# Fitting a helical minibinder to a Lysobacter CBS domain-containing protein

How can a binder cover an oily stretch of helix without leaving the polar groups around it short of partners? That is the problem posed by this site on a CBS domain-containing protein from Lysobacter, where hydrophobic side chains lie among glutamines, charged residues and a neighboring loop. All structures and binding outcomes here are computed, and none has been measured in the laboratory.

Target sequence: MRMLGIRPPEDSTMRIGDICTSDVACISPRATVQEAAAAMQRCHVGALVVIVDPERRPIGVVTDRDIVLKVVAKGINAQAMSVANVMSTGVVTCKETHEIFDAIDRMKKSGIRRLPVTREDGKLVGVVAADDILRAVTSQLHGLSDAMLQEQMREMRLAAGMDA

Starting binder, 80 residues: SDYDDDERFADKFLSVLQRIKRLLKQAREYGDPAIARYLKRLAKVLIDLFGVDDDDDSDDDDDEIEERLDRLRRKFKKKQ

Co-folded model of the target and the binder:
Amino acid sequence: MRMLGIRPPEDSTMRIGDICTSDVACISPRATVQEAAAAMQRCHVGALVVIVDPERRPIGVVTDRDIVLKVVAKGINAQAMSVANVMSTGVVTCKETHEIFDAIDRMKKSGIRRLPVTREDGKLVGVVAADDILRAVTSQLHGLSDAMLQEQMREMRLAAGMDA
Amino acid sequence: SDYDDDERFADKFLSVLQRIKRLLKQAREYGDPAIARYLKRLAKVLIDLFGVDDDDDSDDDDDEIEERLDRLRRKFKKKQ
Repeated sequence: MRMLGIRPPEDSTMRIGDICTSDVACISPRATVQEAAAAMQRCHVGALVVIVDPERRPIGVVTDRDIVLKVVAKGINAQAMSVANVMSTGVVTCKETHEIFDAIDRMKKSGIRRLPVTREDGKLVGVVAADDILRAVTSQLHGLSDAMLQEQMREMRLAAGMDA
Repeated sequence: SDYDDDERFADKFLSVLQRIKRLLKQAREYGDPAIARYLKRLAKVLIDLFGVDDDDDSDDDDDEIEERLDRLRRKFKKKQ
């Protein structure tokens, strides 16, 4: 039986699917680099998740740095180059069923602060960022603080002979 | 830019660390080792992700984690 009135947050309350956002800028691997740059401009982002439709499965990431170094610096026509030819493969993701600790570990090992989030079948459902993690932790700490206070007040009422 | 609010993020991070430290003290005083263990794990991963790490992060000693929290708090306060 769990401790009455106070218990630690269970790992399931910190699932990535519960804290991630669906605001993910995406692009097809068949798109041109020029189309990728335009999407970055419209969405005000420096990176796009490359997805395969209709499954919406992430297969890579393309960044503004990729475009600068692999296309512009080499004098290649951005309309003649596809995203597939410049993207990084082996994208690091996490599952919506993973815990916050798994996402943090992946961010640390990969040196990144935003992870695409997928379903078990690989379909992209969102992104989790460092700020999302900090916000979720803050909420957990508030809940824990409230639980500890409620247990303390219940113990005080019992000691004073008040109703429980 | 995603990071033009670095001062606000640092303030949020320091506030979270301070709250973890207070709750850890409370959990120890009321003898709840499960809550204390959870708070220590949470503090360690937050420091690893958001803080300026030292080289000695393989140590899971209770005193080491609180010391790391205090060092990190001083570093953020000093930068401001």

The binder presents two helices. The first follows the target from Leu134 past Leu141 to Gln152, while the second reaches Phe101, Ile104, Lys108, Val137 and Leu144. Each trial makes replacements in the parent sequence, the best design up to that point, and is compared with it.

## Trial 1: A27G/R41V

Binder Ala27, in the first helix, grazes target Met148, and Arg41, in the second, rests on target Phe101. What happens when both shrink?

Predicted binding is about the same, so the parent sequence stays. Gly27 still grazes Met148 and Val41 still meets Phe101, suggesting that this contact needs only some hydrocarbon and no positive charge.

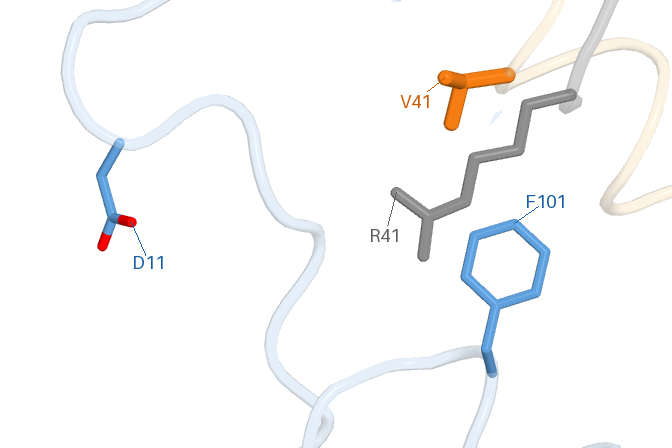
R41V beside target Asp11 and Phe101, with the old side chain in gray, the new one in orange and target residues in blue. Dashes in these pictures mark polar contacts in a single prediction; the text goes by what most predictions agree on, which may be fewer bonds.

## Trial 2: R19I/R41Q

Binder Arg19, in the first helix, lies against target Leu141 and hydrogen-bonds to His142, while Arg41 contacts Phe101. Can uncharged residues do their jobs?

The variant is less likely to bind, by the model, and is set aside. It finds no dependable position on the target. Since position 41 has already tolerated losing its charge, suspicion falls on Ile19, whose side chain cannot hydrogen-bond, though Gln41 may contribute.

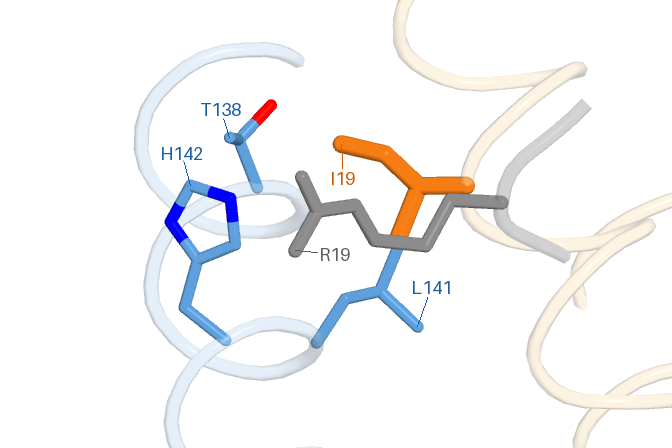
R19I with target Thr138, Leu141 and His142.

## Trial 3: Q26N/R41L

Binder Gln26, in the first helix, only brushes target Met148. What follows from shortening it while leucine takes over Arg41's place against Phe101?

Predicted binding hardly moves, and neither replacement is kept. Asn26 brushes Met148 and Leu41 contacts Phe101, much as their predecessors do. An aliphatic side chain at 41 again appears acceptable without offering an advantage.

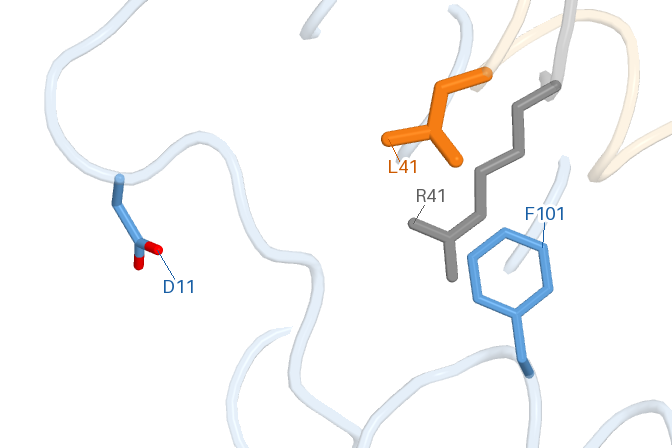
R41L with target Asp11 and Phe101.

## Trial 4: L49H/F50T

At the end of the second helix, binder Leu49 sits against target Ile104 and Met107, and Phe50 against Ala130 and Leu134. How does the design fare with more polar residues here?

Predicted binding is far weaker, and the parent sequence stands. The model cannot place the variant with confidence. Histidine and threonine probably cover this oily patch poorly and bring polar atoms that cost energy to take out of water, but their separate effects are unknown.

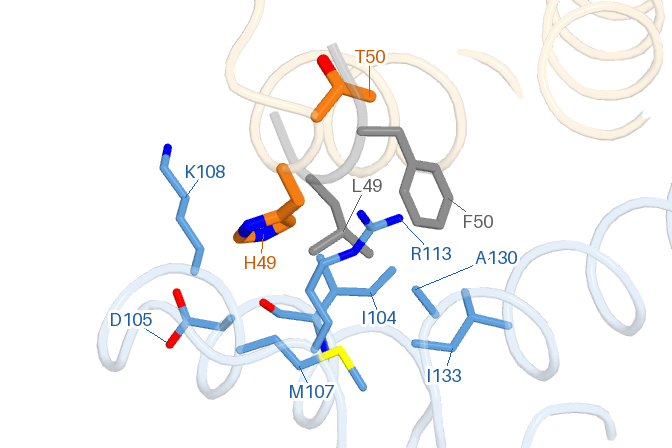
L49H/F50T overlaid on the parent's pose, with target Ile104, Met107, Lys108, Ala130 and Ile133 among the residues drawn.

## Trial 5: V16F/F50Y

Binder Val16, in the first helix, touches target Leu134, as does Phe50, which also meets Ala130. What does a ring at 16 do alongside a hydroxyl at 50?

By the model, this variant is less likely to bind, and it is dropped. No reliable arrangement of the complex emerges. Phe16 may crowd the target helix, or the Tyr50 hydroxyl may lack a partner in nonpolar surroundings.

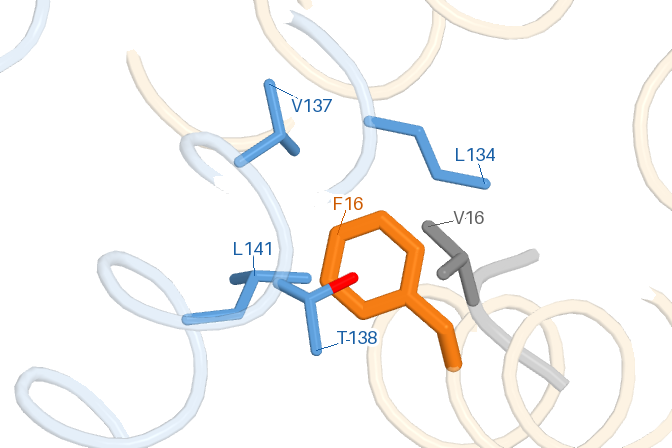
V16F with target Leu134, Val137, Thr138 and Leu141.

## Trial 6: I35A/V45I

In the second helix, binder Ile35 contacts target Ile6 and Leu144, and Val45 contacts Phe101 and Ile104. What comes of trimming one and enlarging the other?

Predicted binding is far stronger, and the variant becomes the parent sequence. Ala35 now meets Met148, while Ile45 keeps Phe101 and Ile104. Nearby, binder Tyr38 hydrogen-bonds to target Gln140 and Leu42 settles against Gln140 and Leu141, although Arg19 loses its bond to His142.

Isoleucine's extra carbon may fill the hydrophobic patch better, and the change at 35 may let the helix reseat. Neither replacement can be credited alone.

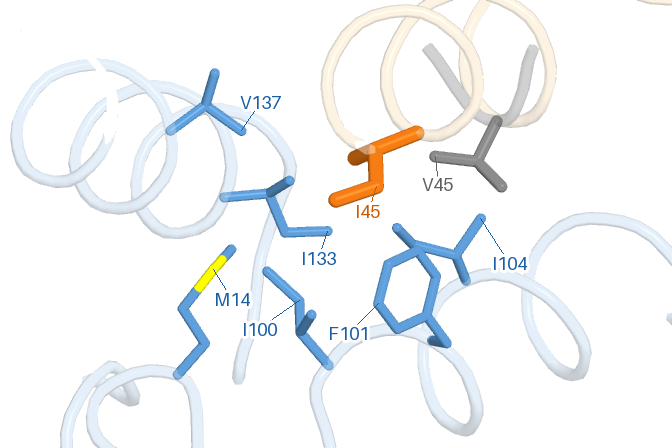
V45I with target Met14, Ile100, Phe101, Ile104, Ile133 and Val137.

## Trial 7: L39F/D48F

Binder Leu39, in the second helix, lies on target Leu144, and Asp48 now only skims Ile104 and Lys108. How do phenylalanines perform at these positions?

The change weakens predicted binding and is not kept. Phe39 reaches Met3 as well as Leu144, and Phe48 lies on Phe101 and Ile104 while its backbone hydrogen-bonds to Lys108. However, binder Phe9 loses target Ala130, Tyr30 loses Gln152 and Leu42 loses Gln140. The rings may win their local contacts by disturbing the overall fit.

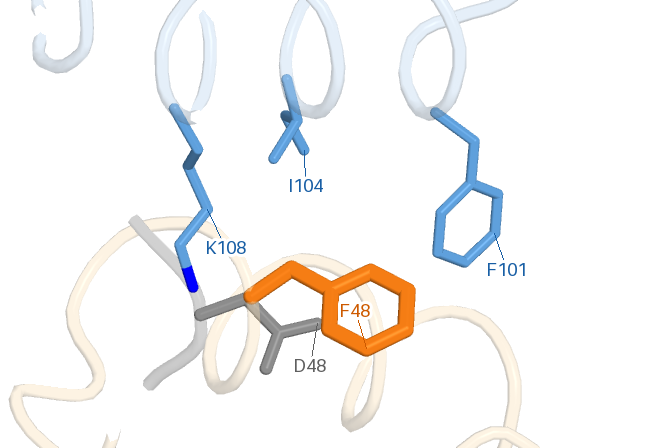
D48F with target Phe101, Ile104 and Lys108.

## Trial 8: Y30S/I45M

Binder Tyr30, at the end of the first helix, rests on target Gln152, and Ile45 on Phe101 and Ile104. What is the effect of a small serine and a flexible methionine?

Predicted binding is weaker, leaving the parent sequence in place. Ser30 makes no lasting contact, whereas Met45 adds Ile100 to the existing partners. Serine is probably too short to reach the target, and methionine's flexibility may also carry a cost.

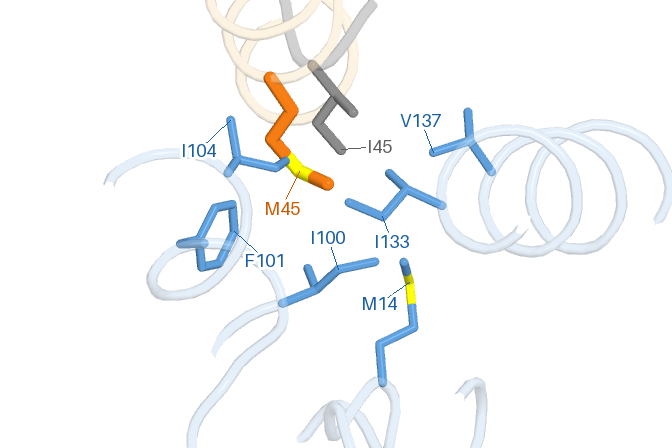
I45M with target Met14, Ile100, Phe101, Ile104, Ile133 and Val137.

## Trial 9: L23I/Y38D

Binder Leu23, in the first helix, contacts target Ser145 and Met148, and Tyr38 hydrogen-bonds to Gln140. How do an isomer at 23 and an acid at 38 compare?

The model finds this variant less likely to bind, so it is discarded. Ile23 retains only Met148, and Asp38 merely grazes Arg7 and Leu144, with no bond to Gln140. A short, charged side chain plausibly suits the neighborhood of oily Leu144 and acidic Asp11 poorly, though the altered branching at 23 may matter too.

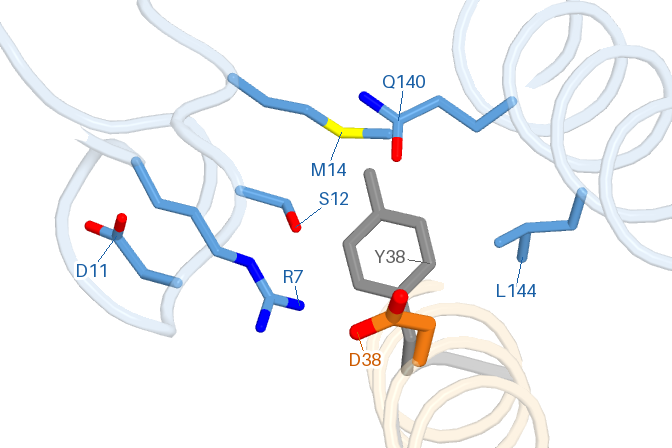
Y38D with target Arg7, Asp11, Ser12, Met14, Gln140 and Leu144.

## Trial 10: V16A/Y38Q

Binder Val16 touches target Leu134, and Tyr38 bonds to Gln140. What happens with alanine and glutamine in their places?

Predicted binding is stronger, and both replacements enter the parent sequence. Ala16 only skims Leu134, Thr138 and Leu141, while Gln38 lies against Leu144 without the Gln140 bond. Binder Arg19 gains contact with target His142, Leu42 with Val137 and Ile45 with Met14. Less bulk may let the helices sit more snugly, and glutamine, unlike aspartate, brings no charge to Leu144.

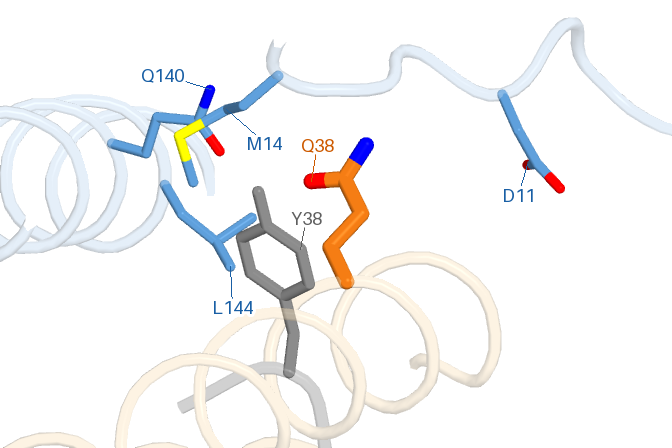
Y38Q with target Asp11, Met14, Gln140 and Leu144.

## Trial 11: Y30R/R41K

Binder Tyr30 rests on target Gln152, and Arg41 now lies against Asp11. What do arginine at 30 and lysine at 41 change?

The variant is about as likely to bind, by the model, and the parent sequence remains. Arg30 keeps Gln152 and forms a salt bridge with Glu155, while Lys41 only brushes Phe101. An exposed ion pair competes with water, which may explain the lack of net gain.

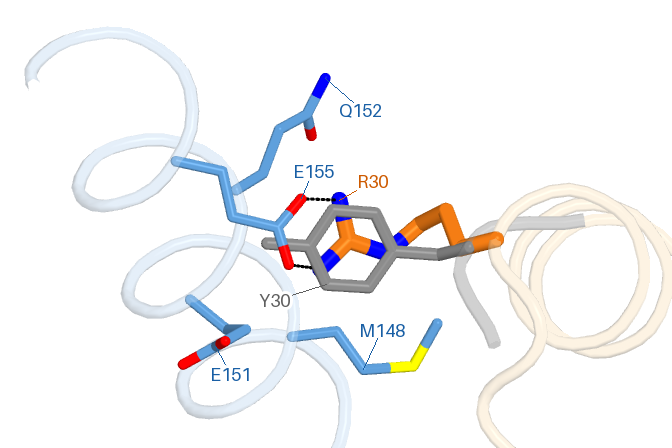
Y30R with target Met148, Glu151, Gln152 and Glu155.

## Trial 12: F13L/R41Y

Binder Phe13, in the first helix, contacts target Leu134, and Arg41 contacts Asp11. What results from removing a ring at 13 and introducing one at 41?

The pair strengthens predicted binding and is carried forward. Leu13 keeps Leu134. Tyr41 lies against Thr13 and Phe101 and hydrogen-bonds to the backbone of Met14, while binder Gln38 gains bonds to Gln140 and the backbone of Ser12.

Tyrosine combines a broad ring with a polar tip, so it may bridge the target's helix and loop as the other residues tried at 41 cannot. Leu13 may share the credit.

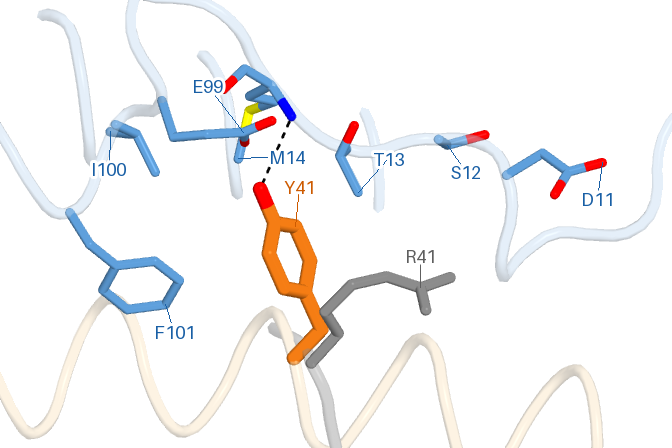
R41Y with target Asp11, Ser12, Thr13, Met14, Glu99, Ile100 and Phe101.

## Trial 13: A16Q/L39Y

Binder Ala16 skims target Leu134, Thr138 and Leu141, and Leu39 lies on Leu144. How does the interface respond to longer side chains at both?

Predicted binding comes out weaker, and the variant is set aside. Gln16 engages those same residues more fully, and Tyr39 contacts Leu141, Leu144 and Met148, hydrogen-bonding to the Leu144 backbone. Yet binder Leu23 and Ala35 both lose Met148, and Gln38 loses its Ser12 bond. Added bulk may displace useful neighbors, consistent with the earlier phenylalanines at 16 and 39.

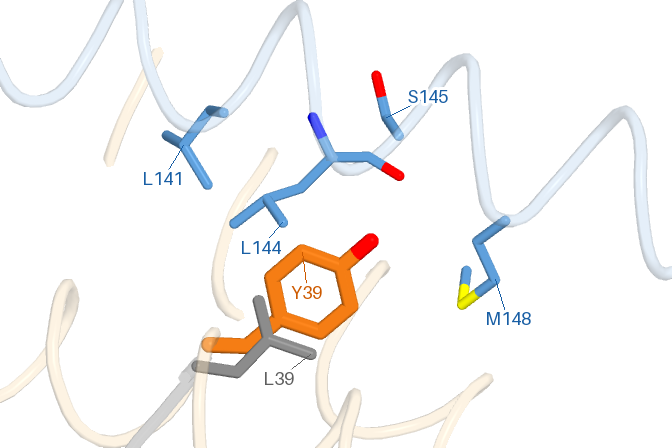
L39Y with target Leu141, Leu144, Ser145 and Met148.

## Trial 14: Y30R/Q38T

Binder Tyr30 now contacts target Gln152 and Glu155, while Gln38 touches Leu144 and bonds to Ser12 and Gln140. What do arginine and threonine make of these sites?

Predicted binding is essentially unchanged, so the parent sequence holds. Arg30 pairs with Glu155, and Thr38 keeps Leu144 but loses the hydrogen bonds. Binder Tyr41 also loses target Thr13, and Asp53 its salt bridge with Lys108. Either these interactions matter little or the new ion pair offsets them.

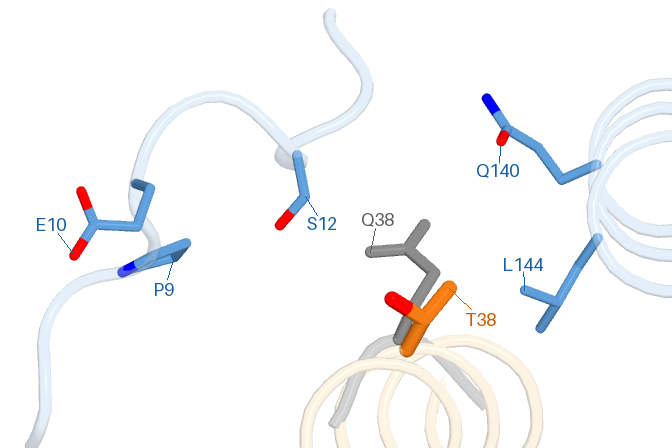
Q38T with target Pro9, Glu10, Ser12, Gln140 and Leu144.

## Trial 15: Y30R/A35Q

Binder Tyr30 contacts target Gln152 and Glu155, and Ala35 meets Met148. What happens when arginine at 30 accompanies glutamine at 35?

The model rates binding about equally likely, and neither replacement is adopted. Arg30 again pairs with Glu155, and Gln35 preserves the Met148 contact. Position 35 evidently has room for more than alanine, so small size alone is unlikely to be what matters there.

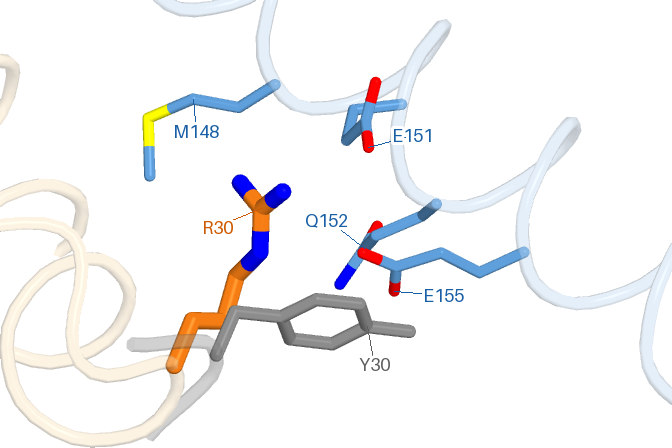
Y30R with target Met148, Glu151, Gln152 and Glu155.

## What this target wants from a binder

The best design overall comes from trial 12 and carries F13L/V16A/I35A/Y38Q/R41Y/V45I. Its predicted binding is far stronger than the starting binder's, and its interface is modelled with confidence.

Final sequence: SDYDDDERFADKLLSALQRIKRLLKQAREYGDPAAARQLKYLAKILIDLFGVDDDDDSDDDDDEIEERLDRLRRKFKKKQ

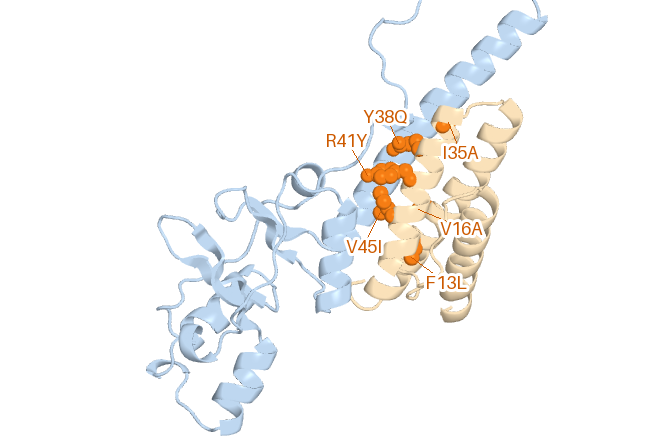
The final complex, with the target in pale blue, the binder in pale orange and side chains that differ from the start as orange spheres.

The predictions favor a hydrophobic center. On the binder's first helix, Phe9 and Leu13 cover target Leu134, Ile20 meets Leu141 and Leu23 meets Met148. On the second, Leu39 covers Leu144, Leu42 and Leu46 meet Val137, and Ile45 contacts Ile100, Phe101 and Val137. Leu49 and Phe50 complete the patch around Ile104, Ala130 and Ile133.

At the edges, the predictions favor side chains that can both pack and hydrogen-bond: binder Arg19 at target His142, and Tyr41 between Phe101 and the Met14 backbone. Position 38 does well with a neutral glutamine or threonine against Leu144, position 30 with a long tyrosine or arginine, and position 16 with a small alanine. Position 35 accepts alanine or glutamine beside Met148.

The predictions disfavor bulk at 16, rings at 39, polar residues at 49 and 50, aspartate at 38, serine at 30 and isoleucine at 19, although each is tested only alongside another replacement. Across these trials, a new contact is a poor guide to predicted binding when it comes at the expense of those around it.